# Substitutions in a minibinder against a DUF3108 domain-containing protein

The target is a DUF3108 domain-containing protein from Bacteroidota.

Target sequence: MIRSLILIMFFLSLGSSSNLKNENLYFDIVHNKKVIGSLKATKIITNSKTYYQSSTTIETHIIKAIRVNYKYDVTFDDKMLETANVDITVNEIPHAKTHTQWSGKDYHVVRDEEDKEIVKDSIFYATIQLYFEEPKSVKKCFSEQDGSFNTIRALGNHSYKKVNSKGRENSYYYKMGTLTKAVIDGGLIKFKIIARKE

Starting binder sequence: SPGRRLTDRQFDALTAAIERLAREASRDDGSARVTDDSLRAMAREVRRKSRQYARQLRRYGLEAVALYFVGAVLFDMN

The predicted pose of the binder on its target:
Amino acid sequence: MIRSLILIMFFLSLGSSSNLKNENLYFDIVHNKKVIGSLKATKIITNSKTYYQSSTTIETHIIKAIRVNYKYDVTFDDKMLETANVDITVNEIPHAKTHTQWSGKDYHVVRDEEDKEIVKDSIFYATIQLYFEEPKSVKKCFSEQDGSFNTIRALGNHSYKKVNSKGRENSYYYKMGTLTKAVIDGGLIKFKIIARKE
Amino acid sequence: SPGRRLTDRQFDALTAAIERLAREASRDDGSARVTDDSLRAMAREVRRKSRQYARQLRRYGLEAVALYFVGAVLFDMN
């Protein structure tokens, strides 16, 4: 099965002028030992650009039916952020819609179609990369969701703590460069993102 | 109009509904934790996005917006 898929992809690329490298990662969202959602993350490299996507669905009945959907579309050119789009809904109600665009000299951030900000720092690491790129020697992590920087501290043993603009701390655990687990402190509850073997 | 903020009455109603639902989530889940600091943080967020919530209250109603807010706080991955 896997050999056949590799051969098919090779044949499809023979007529193409670009090199494509694809990586798909799958995670379970876990709360109180129960799987309450799933996360798919993709990374596509073509020439100098890297396209990251993630899609998360959480569905639970803590109070009533709550369905959360996250969608990230993030592009790096070489090592620098080019564009980021985040769309988050809860029960179909828009929660966050954030667009970040490199202008040629700085970043233009638009939150919820009306709240605008300029970010003058170059952005070399963003939250979506935590799924793919262990943050070795990374101290700042751009939040595509809110357009601010989070800090990253190495804890040793391939473990990292990320602190957001509200002071909440998430922990990320790596083995052989691969994210195996994240512990998310949402403020009211904690939950985990657990790597799934497909 | 699309530029209007929450009135004081709308703000009080929305934050009261959020508090009630957050406390219910604490009872139902057993692991959820509501503190004075978390409630103040939620109220600050409601004030920060006041125009958005005013539009959403008109479209979806108070209870749906309060539930959406609590769900967003519960599962914030940022």

None of these binders has been made or tested, and all structures and binding effects are computed predictions.

## Round 1: Y60->P

Binder Y60, in helix 2, rests against target I93. In which direction does Y60->P move predicted binding?

Result: Downward, so the starting binder remains the working design. Proline makes no lasting target contact. Despite new contacts elsewhere, binder R33, R55 and Q56 lose their bonds to target L188, E114 and P94. Proline probably both removes useful packing and distorts the helix.

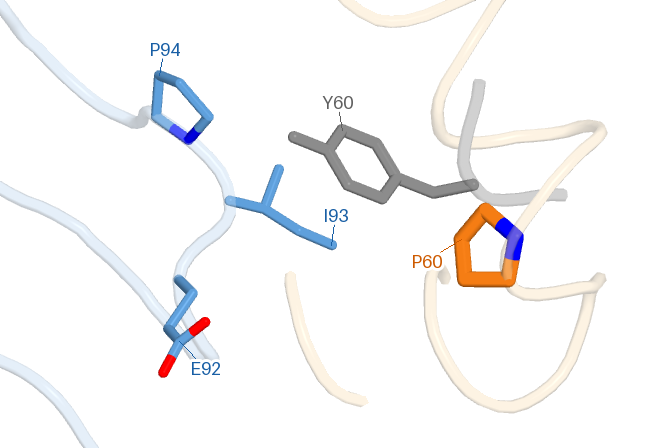
Y60->P near target E92, I93 and P94, with the old side chain gray, the new one orange and target residues blue. The close-ups each come from a single predicted structure, whose polar contacts are dashed; the text follows the consensus of the predictions, so the two can differ.

## Round 2: D76->A

D76, in the binder's tail, forms a salt bridge with target R168. Is binding predicted to be weaker or stronger with D76->A?

Result: Much weaker, and D76 stays. The variant cannot be placed reliably on the target, so its contacts are unknown. The charge pair may be needed to anchor the tail.

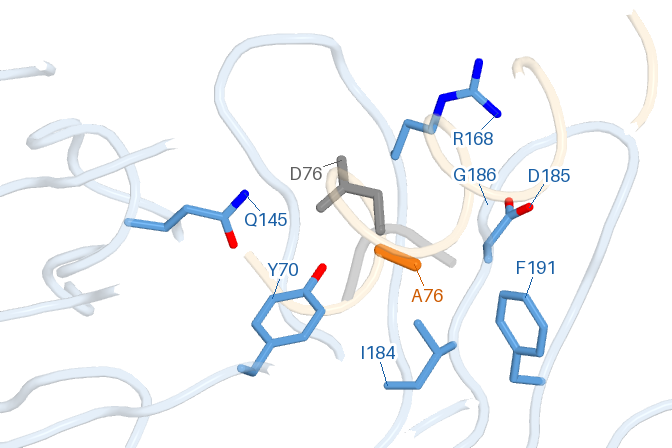
D76->A with nearby target residues, including Y70, Q145 and R168.

## Round 3: K49->I

Binder K49, in helix 2, pairs with the negative charge of target D112. Would the K49->I variant be expected to lose grip?

Result: Yes, its predicted grip loosens, and K49 stays. Isoleucine finds no stable partner, while binder Q56 and A72 lose contact with target P94 and H95. The salt bridge likely helps seat this side of the binder.

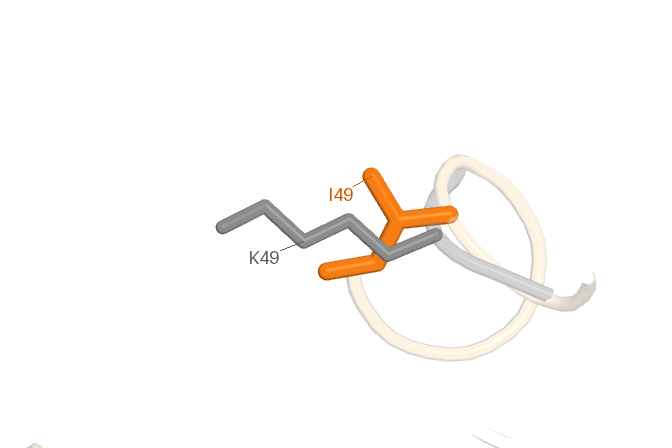
K49->I, with the old binder laid onto the new pose and no target residue near enough to draw.

## Round 4: Q52->D

Binder Q52, in helix 2, only grazes target P94, H95 and D112. Do the predictions make Q52->D worth pursuing?

Result: Not for binding, which is about unchanged, so Q52 stays. Aspartate sits near the similarly charged target E114, and binder Q56 loses its hydrogen bond to target P94. New hydrogen bonds from binder R33 and Y68 to target G187 and H95 may offset these costs.

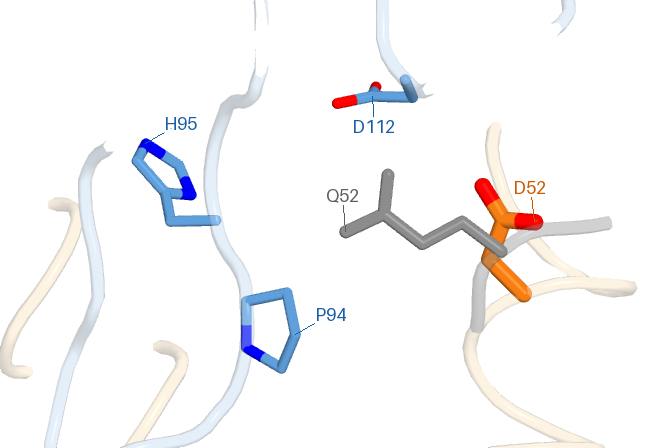
Q52->D beside target P94, H95 and D112.

## Round 5: A32->V

A32, in a binder loop, lightly brushes target L188 and I189. Which way, if any, does A32->V shift modelled binding?

Result: Upward, and V32 enters the working design. Valine packs against target I189, and neighboring binder S31 gains a hydrogen bond to target N32. The larger nonpolar side chain probably fills space that alanine leaves open and steadies the loop.

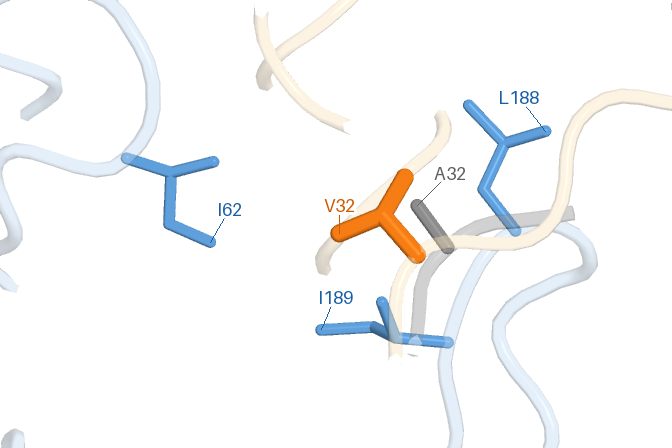
A32->V beside target I62, L188 and I189.

## Round 6: L67->I

Binder L67, in helix 3, lies against target I63, K64 and I66. Weaker or stronger: what is the prediction for L67->I?

Result: Neither, so L67 remains. Of those partners isoleucine keeps only K64, while binder K49 regains its salt bridge with target D112. The gain may balance the narrower packing.

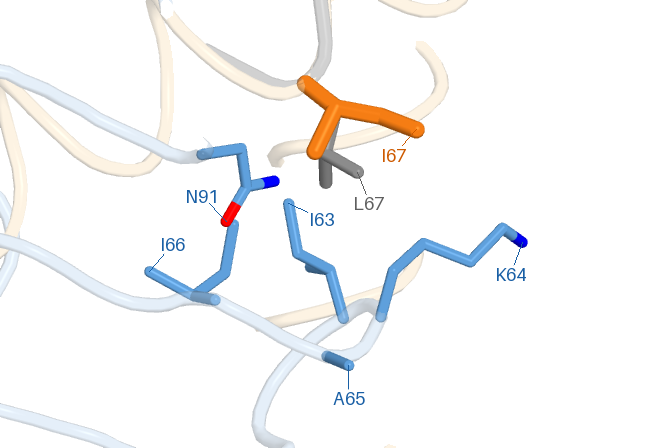
L67->I with target I63, K64, A65, I66 and N91.

## Round 7: Y60->W

In the working design, Y60 of helix 2 covers target I93 and P94. Would Y60->W loosen the modelled grip?

Result: Yes, it loosens, and tyrosine stays. Tryptophan touches target I93 but no longer packs against P94. Its bulkier ring system seems to fit this patch less well, although it too is aromatic.

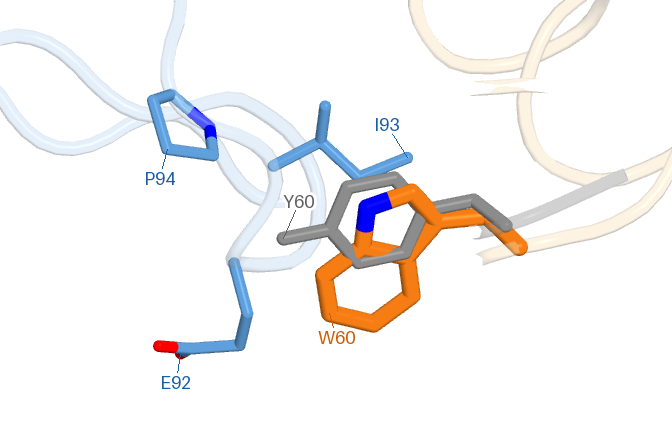
Y60->W next to target E92, I93 and P94.

## Round 8: D29->K

Binder loop residue D29 hydrogen-bonds to target H31 and N32. What is the direction of any predicted change in binding with D29->K?

Result: There is no clear change, and D29 is retained. Lysine gives up both bonds and only skims target H61 and I62. Those bonds may add little, as often happens when water can take their place.

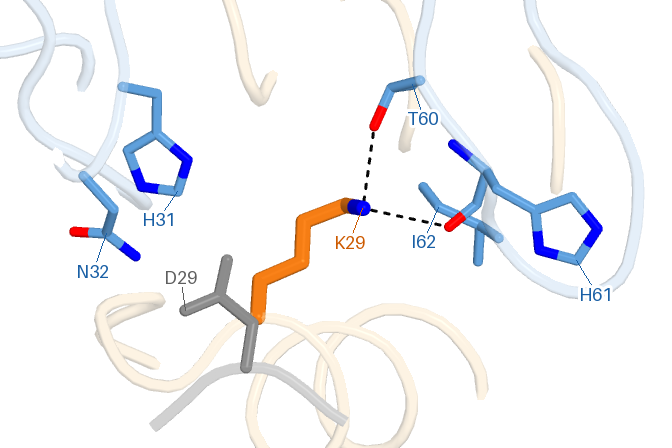
D29->K near target H31, N32, T60, H61 and I62.

## Round 9: D28->A

D28, at the end of binder helix 1, makes only glancing contact with target I62 and I63. Is the D28->A variant a weaker or stronger binder in the prediction?

Result: Stronger, and A28 joins V32 in the working design. Alanine settles against target I62, and the salt bridge from binder D76 to target R168 reappears. A methyl group likely suits these isoleucines better than a carboxylate, which is costly to strip of water.

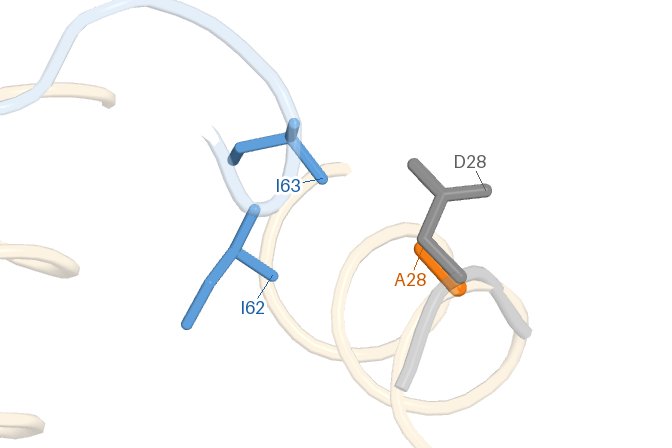
D28->A beside target I62 and I63.

## Round 10: A64->Q

Binder A64, in helix 3, just reaches target I93. If the A64->Q variant were made, would it be expected to lose grip?

Result: No, its predicted grip stays about the same, and A64 is kept. Glutamine forms no persistent target contact. Binder Y68 trades target H95 for N91, and binder F75 loses target V68, apparently at little net cost.

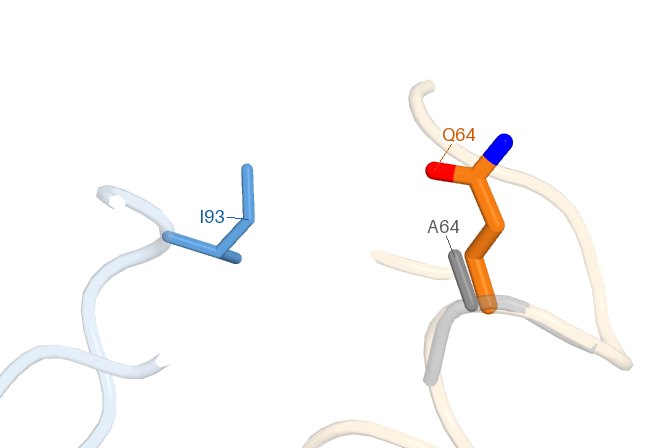
A64->Q next to target I93.

## Round 11: Y68->A

Binder Y68, in helix 3, presses against target V90, I93 and H95. Is Y68->A worth pursuing for predicted binding?

Result: Yes, it is predicted to bind better, and A68 is carried forward. Alanine still touches target V90 and I93, though not H95. In binder helix 2, R48 gains a salt bridge with target D115, while Q56 and Y60 add packing against target I93 and P94. Removing the ring may let that helix sit closer.

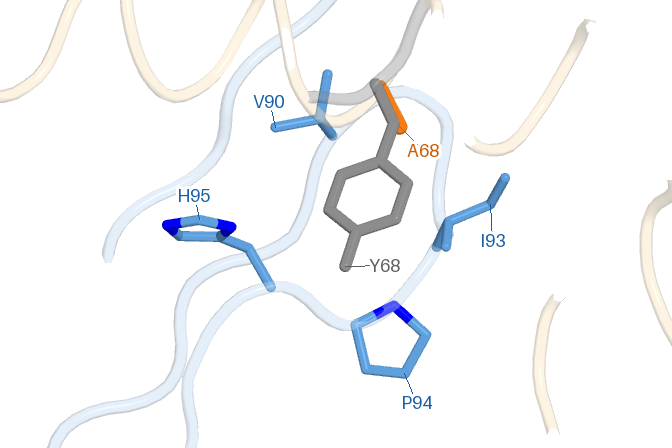
Y68->A among target V90, I93, P94 and H95.

## Round 12: Y60->V

With A68 in place, binder Y60 in helix 2 contacts target I93 and P94. In which direction does computed binding move with Y60->V?

Result: Sharply downward, so Y60 stays. No dependable bound arrangement emerges from which to read contacts. Valine is probably too short to replace the ring, and its branching near the backbone is unfavorable in a helix.

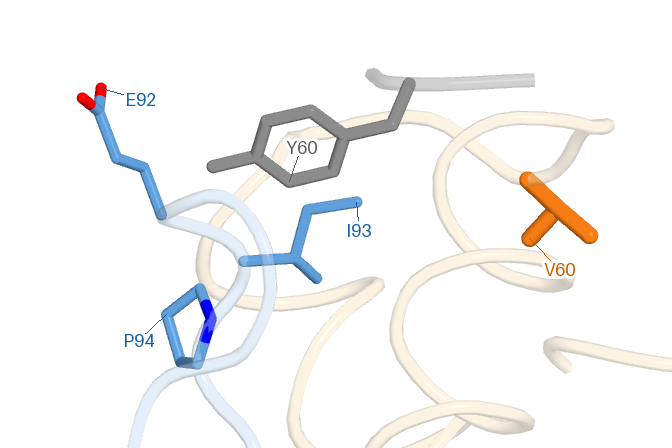
Y60->V laid onto the earlier design's pose, near target E92, I93 and P94.

## Round 13: R48->E

Binder R48, in helix 2, forms a salt bridge with target D115 but also lies near the positive target R111. Does R48->E make predicted binding weaker or stronger?

Result: Neither, and R48 remains. Glutamate holds no regular target contact, and binder D76 loses a hydrogen bond to target Q145. Removing an attraction and a repulsion together may leave the balance intact.

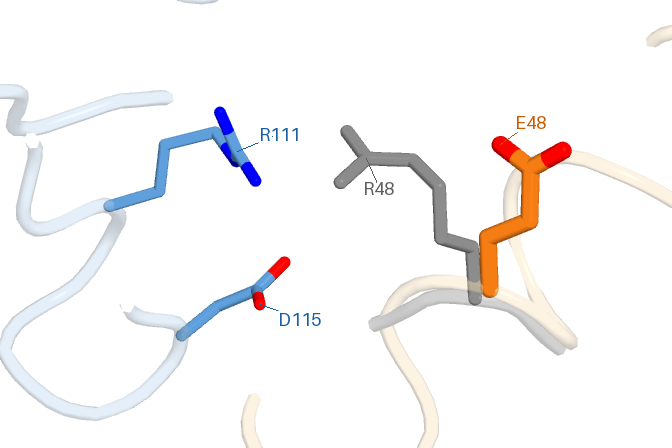
R48->E with target R111 and D115.

## Round 14: L21->F

Binder L21, in helix 1, leans on target I63. Would L21->F cost the binder any modelled grip?

Result: No, the modelled grip is much the same, so L21 stays. Phenylalanine meets the same isoleucine and gains no other partner, suggesting that leucine already supplies enough nonpolar surface.

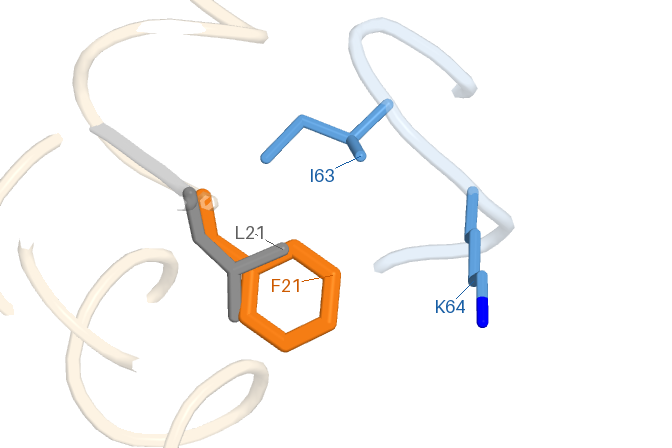
L21->F beside target I63 and K64.

## Round 15: Q52->L

Q52, in binder helix 2, now hydrogen-bonds to the backbone of target P94 and H95. Do the computed effects make Q52->L worth pursuing?

Result: Not for binding, which is predicted to hold level, and Q52 is kept. Leucine cannot make those bonds and merely brushes target P94, H95, D112 and E114. Binder R48 also loses its bridge to target D115. The contacts do not explain why these losses are tolerated.

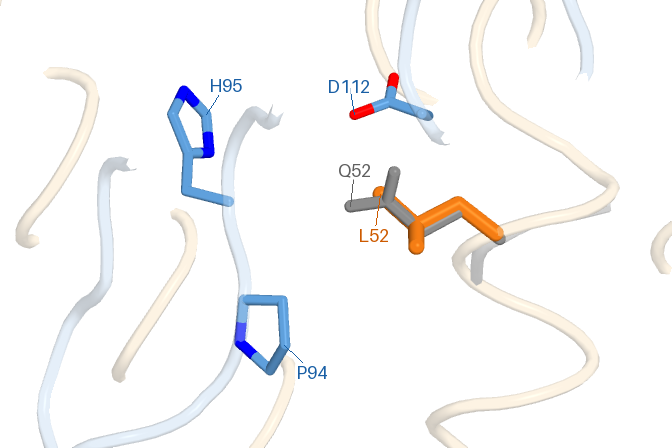
Q52->L near target P94, H95 and D112.

## Round 16: N78->F

The binder's terminal N78 hydrogen-bonds to target S143 and D146, rests on Q145 and has a backbone hydrogen bond with N164. Which way does predicted binding go with N78->F?

Result: Neither way, so N78 remains. Phenylalanine lies against target N164, R168, E169 and N170, with backbone hydrogen bonds to N150 and K162. Binder D76 loses its salt bridge with target R168, which may cancel the benefit of the new packing.

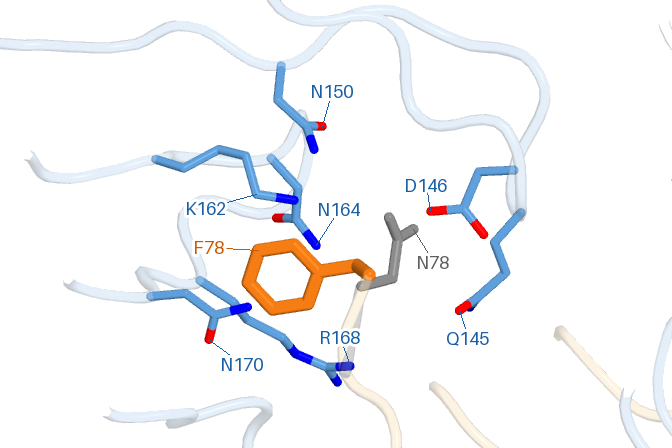
N78->F among target residues including Q145, D146, N164, R168 and N170.

## Round 17: A72->G

Binder A72, in helix 3, sits against target H95. Weaker or stronger: how is the A72->G variant expected to bind?

Result: About the same, and A72 stays. Glycine scarcely reaches target V90 and H95. Binder Q52 exchanges its bond to target H95 for packing against D112, and binder R51 leaves target E114. The alanine methyl appears to contribute little.

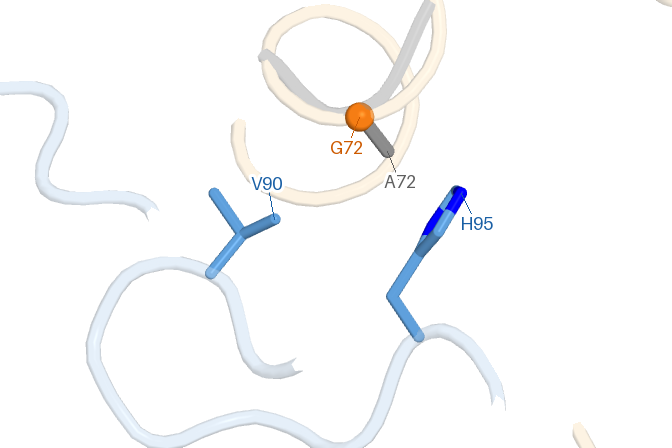
A72->G beside target V90 and H95.

## What the target wants from a binder

The best design combines D28->A, A32->V and Y68->A. It is predicted to bind far better than the starting binder, with a confidently modelled interface.

Final binder sequence: SPGRRLTDRQFDALTAAIERLAREASRADGSVRVTDDSLRAMAREVRRKSRQYARQLRRYGLEAVALAFVGAVLFDMN

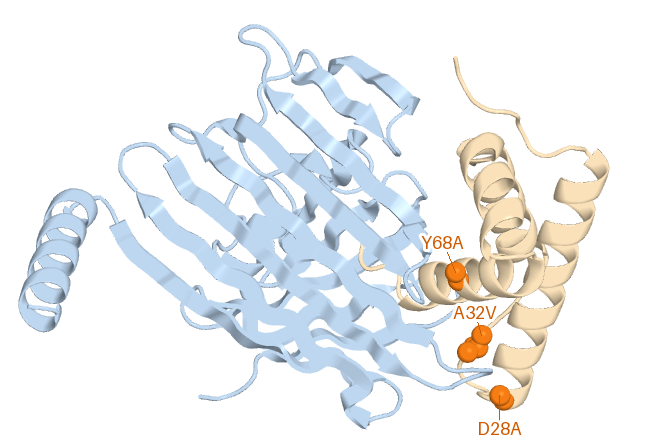
The whole final complex, with the target pale blue, the binder pale orange and side chains that differ from the start as orange spheres.

The predictions favor compact nonpolar side chains at three binder positions: alanine at 28 against target I62, valine at 32 against I189, and alanine at 68 against V90 and I93. They also favor keeping binder Y60 over target I93 and P94, a positive K49 opposite target D112, and a negative D76 opposite target R168. Binder F75 and M77 pack into a largely hydrophobic surface that includes target I36, I58, I184 and F191. They look central, though no round varies them.

The predictions argue against proline, valine or tryptophan at binder position 60, against replacing the charges at 49 and 76 with nonpolar groups, and against aspartate at 28 or tyrosine at 68. Binder positions 21, 29, 48, 52, 64, 67, 72 and 78 accept the substitutions tried with little change in predicted binding.